User: A tyrosine lies among tryptophans on the strands of my target, a DUF1579 domain-containing protein from Pseudomonadota. What suits this site?

Target: MSSHIIAAAAALALAGCASAQAQTAAPAPPPCTTAEFHQMDFWLGDWDGRWDASPSMPAGQGRNIITREYGGCVIQEAFTGDASTGDLIGHSVSTYDAPSQRWRQTWVDNQGGYYALIGGPEGDDFILHLHRPRDNVLVQRMVFEDITPQAFTWRWQRTPDAGATWADQWVIQYTRRAPG

Starting 64-residue minibinder: MRYTQEELDEAVDHAREQGADKMTAAEIDELVVKLAVENGFSIGKHAPQYMGDFLDDVQDRLAE

Co-folded model of the target and the binder:
Amino acid sequence: MSSHIIAAAAALALAGCASAQAQTAAPAPPPCTTAEFHQMDFWLGDWDGRWDASPSMPAGQGRNIITREYGGCVIQEAFTGDASTGDLIGHSVSTYDAPSQRWRQTWVDNQGGYYALIGGPEGDDFILHLHRPRDNVLVQRMVFEDITPQAFTWRWQRTPDAGATWADQWVIQYTRRAPG
Amino acid sequence: MRYTQEELDEAVDHAREQGADKMTAAEIDELVVKLAVENGFSIGKHAPQYMGDFLDDVQDRLAE
């Protein structure tokens, strides 16, 4: 064995050990690359939003710019609304949490808004429920539905009956802005 | 500020005056939205999802 022939046998042993160790260890996959991290890819892009008048707001329009950031781990949103929203400017970040198999979003804006939402795909839709900071039974959510490569409907909804029925608070028709 | 404590108090008082203990949650919500718009509450000048937060706070106060 010995030992100190190990400098010459260490050259051979290093070559042999390096080959064996390289064969036994696969590189870790890059983070945030499994299929689930792409479940919000429909949302990526530059969007024009429009909404009809409702009891709580006039008709209006806005723009939403959605990008993939942080090596693919984060979907970032930059929203701008018109005067019908009180000139809302907001930003969100959304991430997929693999251990819980859920998407999480945090929203902040120029009106003092702060939301934390949790959810994910539901059939052909994507739904994020407001994290409940209160003990009451009333909850709110956003719904992405009628999703195509060029358009989707977005709803902010509230339930007065623990999810048995959902009432629209804001309905946006999004269309993808043409390049250029 | 999306709404003040004074606006919340006014909405709660109005709902109680109108008989909120005999109304559904949806009827109370409709009443409060109408009040907020008619009285020019700050919440009526903000993004519509924040009306939902105001309504939740009114309902919480009525349940106390």

Model: The structures and every gain or loss in binding here are computed, not measured. Each mutant of the binder is compared with the working design, the best so far.

User: Binder Q49, in helix 3, rests against target Y115, W156 and W170. Does Q49L raise, lower or preserve binding?

Model: It preserves predicted binding. Leucine meets the same rings, so hydrophobicity alone seems insufficient. Q49 stays.

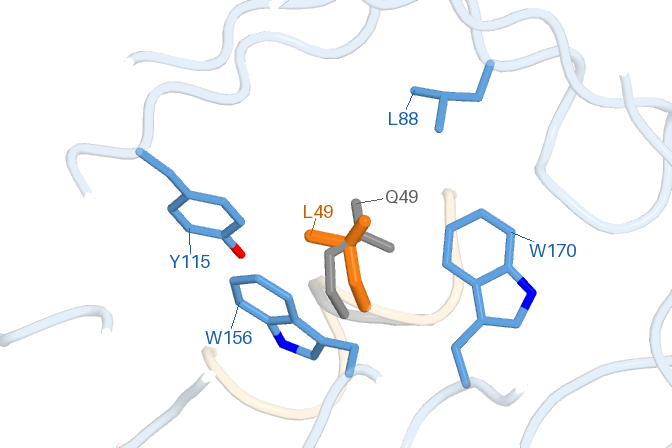
Q49L, old side chain gray and new orange, with target L88, Y115, W156 and W170 in blue. Here and below, any dashes link polar atoms that lie close in one sampled model; the description keeps to bonds found in a majority of the models.

User: V33, in helix 2, grazes target P55. Claim: V33T binds better. Agree or disagree?

Model: Disagree; it's predicted to be about equal, so it isn't kept. Threonine leans on target S56, apparently to little effect.

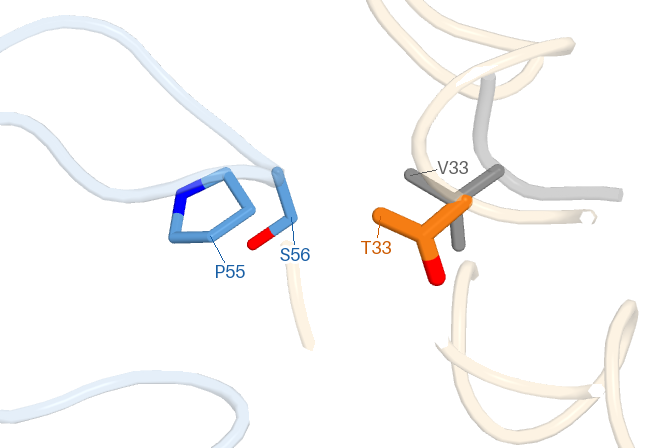
V33T with target P55 and S56.

User: Loop residue H46 contacts target Q111, Q49 meets the rings, and D56 hydrogen-bonds to target Q140 and salt-bridges R158. Does H46S+Q49I+D56Q improve binding?

Model: Yes, greatly, in the prediction; this becomes the working design. I49 keeps the ring contacts and adds backbone hydrogen bonds to target Y115 and W156. S46 skims target T85 and Q111, while Q56 hydrogen-bonds to target R158. Binder D57 gains a salt bridge to target R132, though D60 nears the target's like-charged D135. Branched isoleucine may seat the backbone better, but no mutation is isolated.

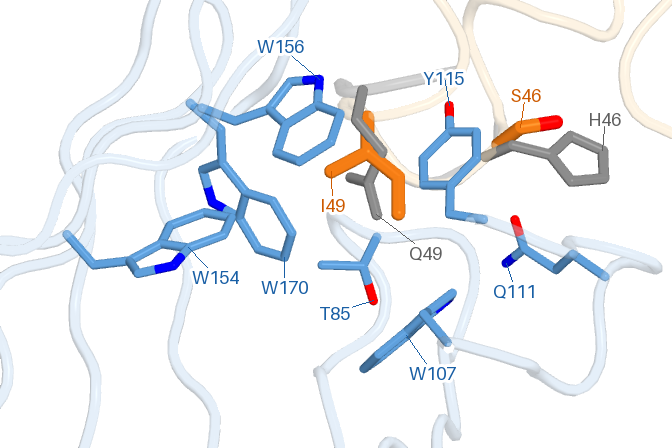
Q49I and H46S with target T85, Q111, Y115, W156 and W170.

User: P48, starting helix 3, nestles against target M57, T85 and W170. Is P48E tolerated without loss of affinity?

Model: No, much predicted affinity is lost. Glutamate hydrogen-bonds to target S54 and S56 but leaves T85. Rigid, nonpolar proline probably suits this spot better.

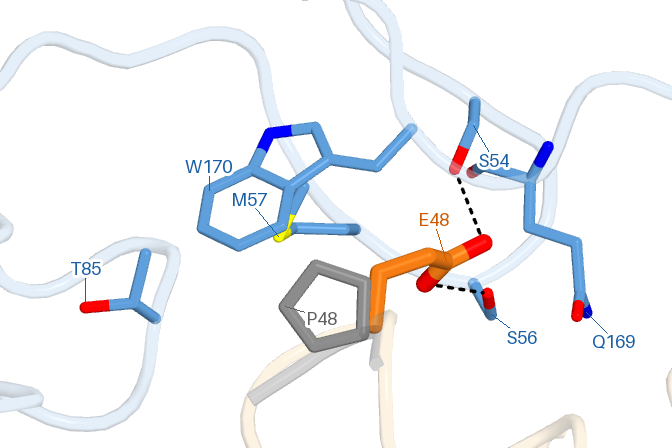
P48E with target S54, S56, M57, T85 and W170.

User: Q5, in helix 1, has no lasting contact; M51, in helix 3, brushes target Q169. Does Q5K+M51L raise, lower or preserve binding?

Model: It lowers predicted binding. K5 remains unengaged and L51 only skims target S56 and Q169, so the contacts offer no clear explanation.

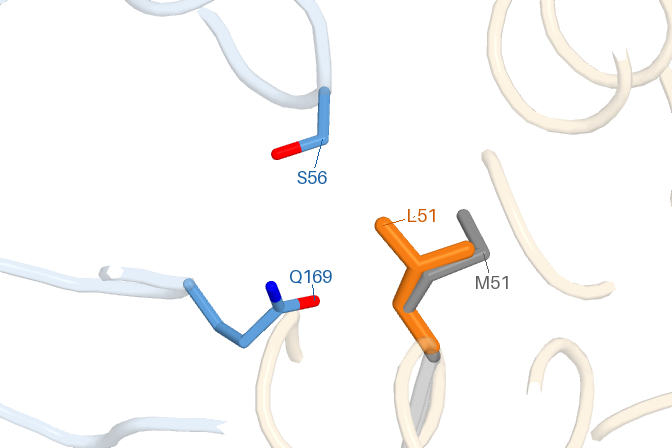
M51L with target S56 and Q169.

User: L55, in helix 3, lies against target R158. Claim: L55F binds better. Agree?

Model: Disagree; it's predicted to bind far worse. Phenylalanine meets target P160 instead, and binder R2 loses a hydrogen bond to target G112. The larger ring may displace the binder.

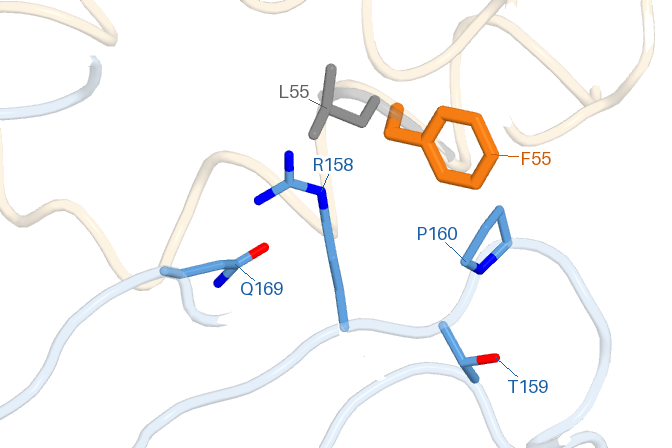
L55F with target R158, T159, P160 and Q169.

User: Loop residue G44 just reaches target S56. Does G44V improve binding?

Model: Yes, by prediction, and it carries forward. Valine has no lasting target contact, but binder I49 now also reaches target W107. Replacing flexible glycine may steady the loop.

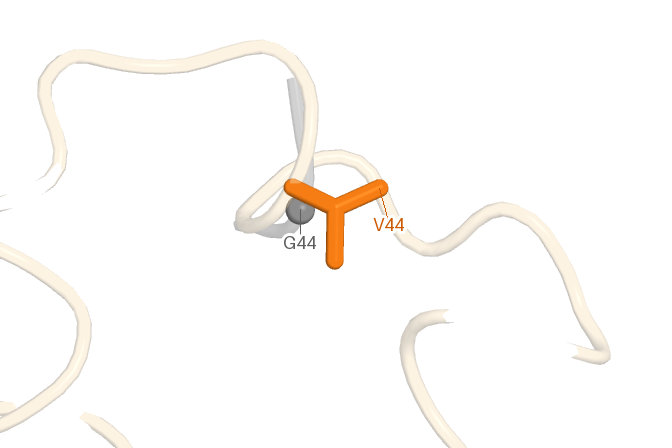
G44V, with no target residue near enough to draw.

User: In that loop, K45 grazes target T85 and G86, and S46 grazes target T85 and Q111; I49 sits among the rings. Is K45N+S46D+I49Q tolerated?

Model: No, predicted affinity falls sharply. N45 gains a backbone hydrogen bond with target G86 and D46 contacts target Q111, but Q49 loses target W107 and the backbone bonds to Y115 and W156, bonding to Q140 instead. That loss plausibly contributes.

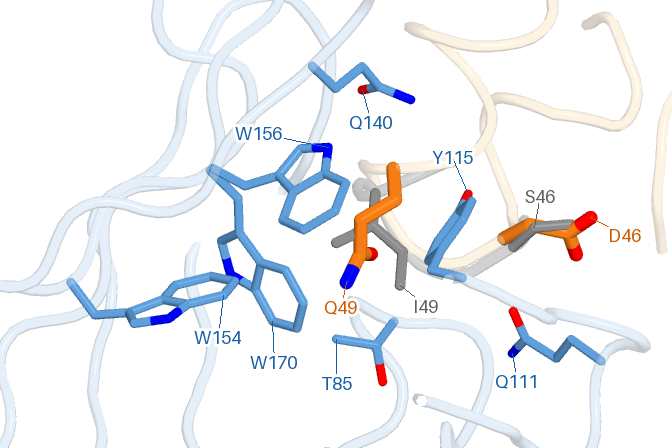
I49Q and S46D with target Q111, Y115, Q140, W156 and W170.

User: D53, in helix 3, hydrogen-bonds to target Y115 and Q140. Does D53N raise, lower or preserve binding?

Model: It lowers predicted binding greatly. Asparagine still touches Y115 but trades both bonds for one to target Y114's backbone. A charged carboxylate, with two acceptor oxygens, probably serves both partners better.

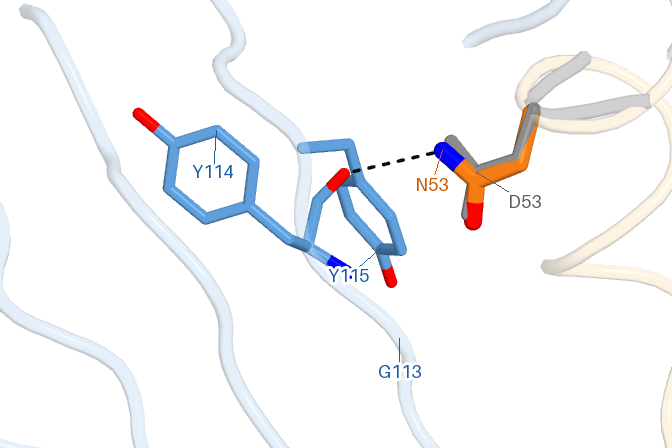
D53N, the old binder overlaid on the new pose, with target G113, Y114 and Y115.

User: Loop residue A47 touches target L88, and its backbone hydrogen-bonds to target T85 and Q111. Claim: A47L binds better. Agree?

Model: Disagree; modelled binding is far worse. Leucine contacts target T85, L88 and W170, but both hydrogen bonds vanish. Its bulk likely pushes the loop away.

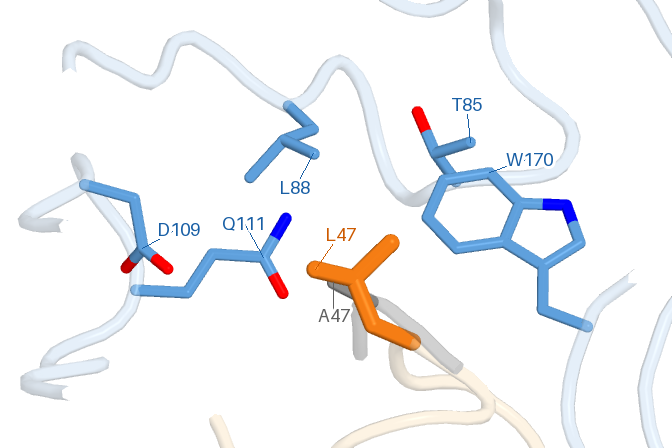
A47L with target T85, L88, Q111 and W170.

User: K45 only brushes target T85 and G86. Does K45F improve binding?

Model: No, it's predicted to be roughly neutral, and isn't kept. Phenylalanine brushes the same pair, apparently finding nowhere to bury its ring.

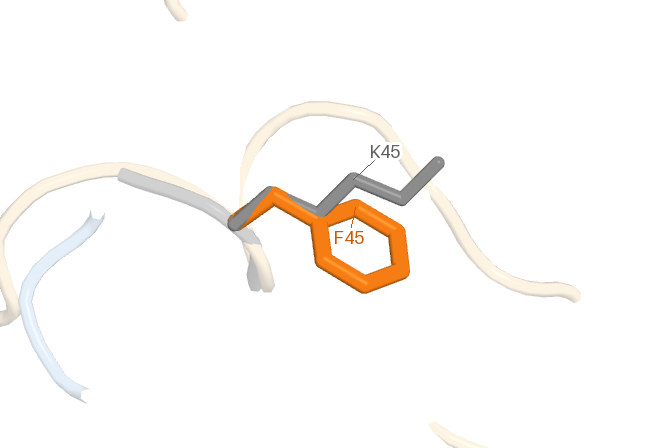
K45F, with no target residue near enough to draw.

User: V33 now rests on target S56, and K45 still skims target T85 and G86. Is V33T+K45A tolerated?

Model: Yes, and predicted affinity even improves; both join the working design. T33 and A45 scarcely reach the target, but binder D29 and Q56 gain packing against target P160 and R158, respectively. Binder Y50 loses its hydrogen bond to target W107, which thus seems dispensable. V33T alone is neutral in the starting design, but the background differs, so neither mutation gets sole credit.

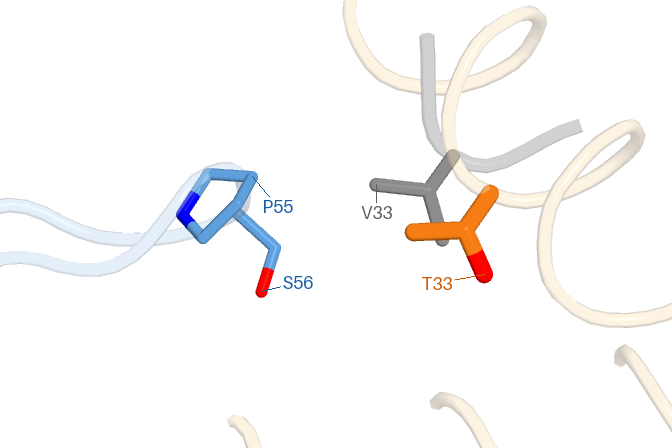
V33T with target P55 and S56.

User: In helix 3, Y50 hydrogen-bonds to target D109 and contacts G113 and Y115. G52 grazes target V139, Q140 and R158, and L55 leans on that arginine. Does Y50F+G52A+L55I raise, lower or preserve binding?

Model: It lowers predicted binding steeply. F50 lacks the hydroxyl for D109, A52 presses on target Q140, R158 and Q169, and I55 keeps R158. Either the lost bond or crowding could contribute.

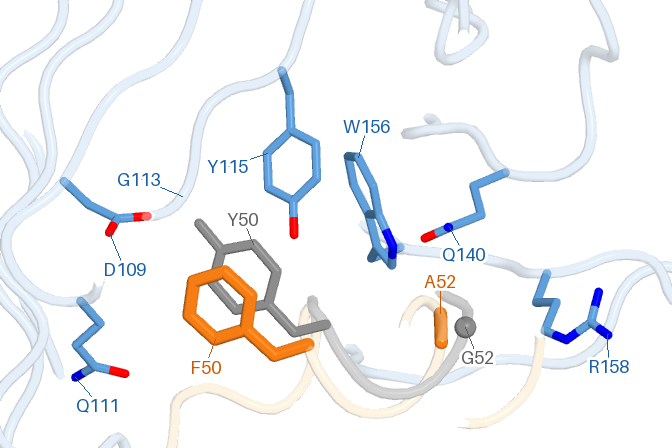
Y50F and G52A with target D109, Y115, Q140 and R158.

User: A26, in helix 2, grazes target P160; A47 bonds to target T85 and Q111, and D53 to target Y115 and Q140. Claim: A26G+A47M+D53N binds better. Agree?

Model: Disagree; it's computed to bind far worse. G26 still grazes P160, M47 touches target L88 and W107 without the backbone bonds, and N53 bonds only to Q140. This echoes the single mutants at binder positions 47 and 53.

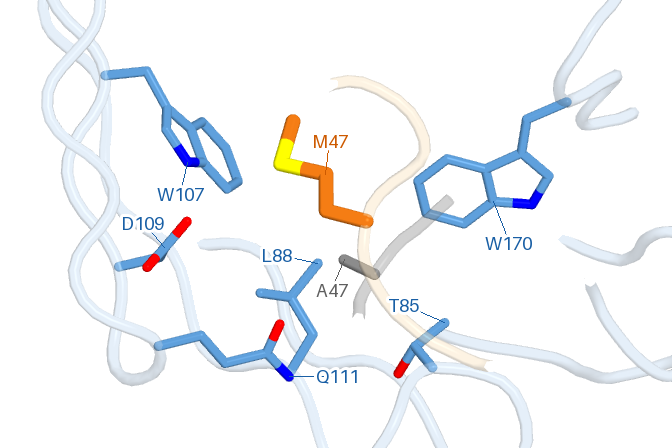
A47M with target T85, L88, W107 and Q111.

User: D53 has those two bonds, while Q56 contacts target V139 and hydrogen-bonds to R158. Does D53S+Q56N improve binding?

Model: No, it makes predicted binding much worse. S53 bonds only to target Y115. N56 keeps both partners, but binder D57 loses its salt bridges to target R132 and R134. The shorter side chains may let the helix shift.

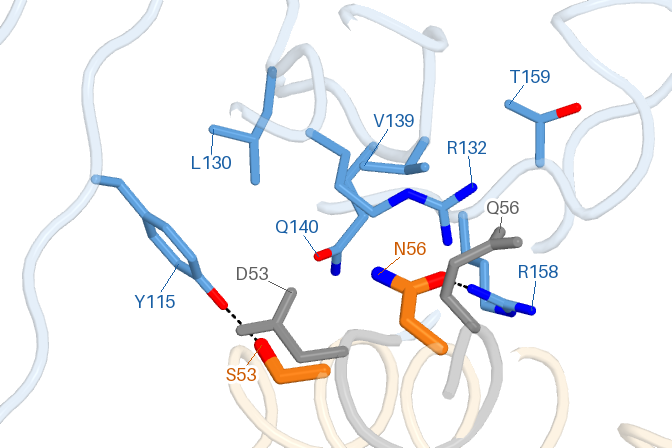
Q56N and D53S with target Y115, R132, V139, Q140 and R158.

User: A26 makes only glancing contact with target P160. Is A26Y tolerated?

Model: No, predicted affinity is lost. Tyrosine contacts target P160, T165 and A167 and hydrogen-bonds to T165, yet binder R2, D29 and I49 lose contacts. The new interactions may come at the main interface's expense.

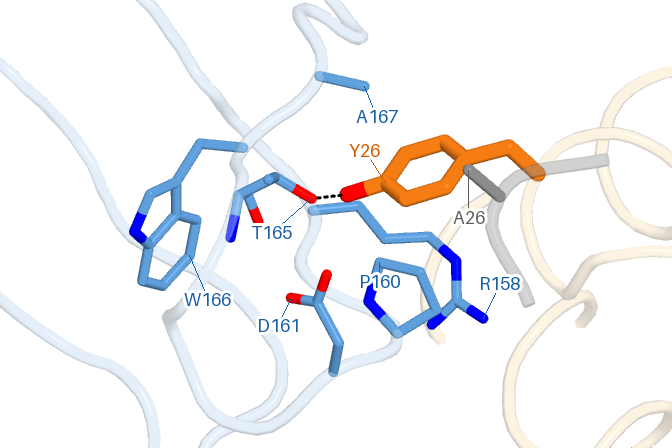
A26Y with target P160, T165 and A167.

User: I49 lies against target W107, Y115, W156 and W170; Q59, in helix 3, skims target R158 and P160. Does I49Q+Q59G raise, lower or preserve binding?

Model: It lowers predicted binding greatly. Q49 again loses W107 and the backbone bonds to Y115 and W156, and G59 has no lasting contact. The repetition points toward isoleucine mattering, though glycine may also weaken the helix.

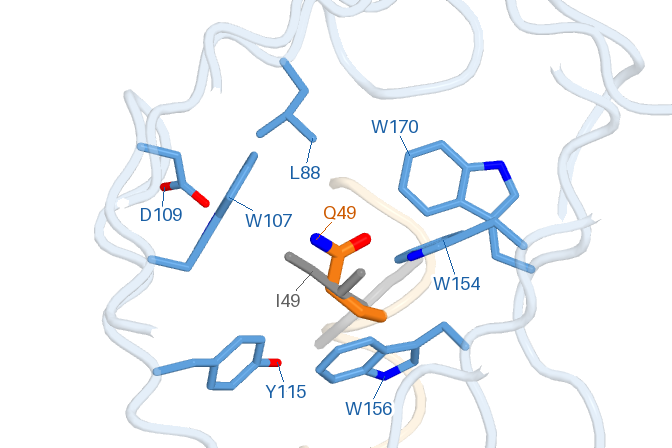
I49Q with target W107, Y115, W156 and W170.

User: Which design is best overall?

Model: The one carrying V33T+G44V+K45A+H46S+Q49I+D56Q, predicted to bind far better than the start, with a confidently modelled interface.

Final sequence: MRYTQEELDEAVDHAREQGADKMTAAEIDELVTKLAVENGFSIVASAPIYMGDFLQDVQDRLAE

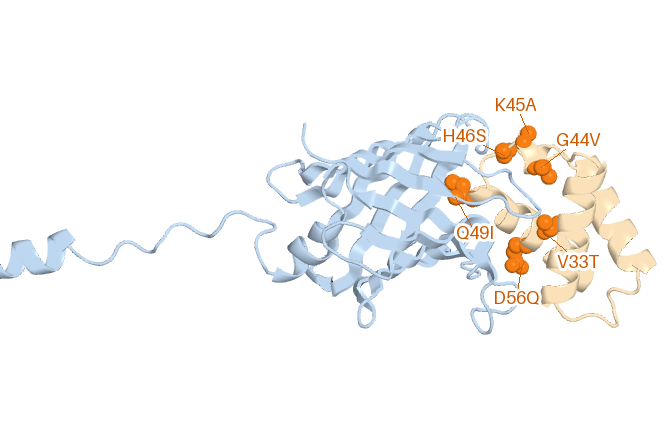
The final complex, target pale blue and binder pale orange, with side chains that differ from the start as orange spheres.

User: What does this target want from a binder?

Model: The predictions favor an interface carried by helix 3 and the loop before it. Small A47 lets the binder's backbone bond to target T85 and Q111, P48 fits against target M57 and W170, and I49 occupies the aromatic patch, though its benefit is never isolated. Binder D53 supplies a carboxylate for target Y115 and Q140, and Y50 a hydroxyl for target D109.

Around that core, the best model places binder L55 and Q56 against target R158, and pairs acidic D29, D57 and D60 with the target's arginines. Valine is favored over glycine at binder position 44, even without contact.

The predictions argue against bulk at binder position 47, glutamate at 48, losing the carboxylate at 53, and aromatic rings at 26 or 55. Glutamine at 49 and alanine at 52 are suspect, on evidence from combined mutations. New contacts seem a poor trade when they cost the central hydrogen bonds.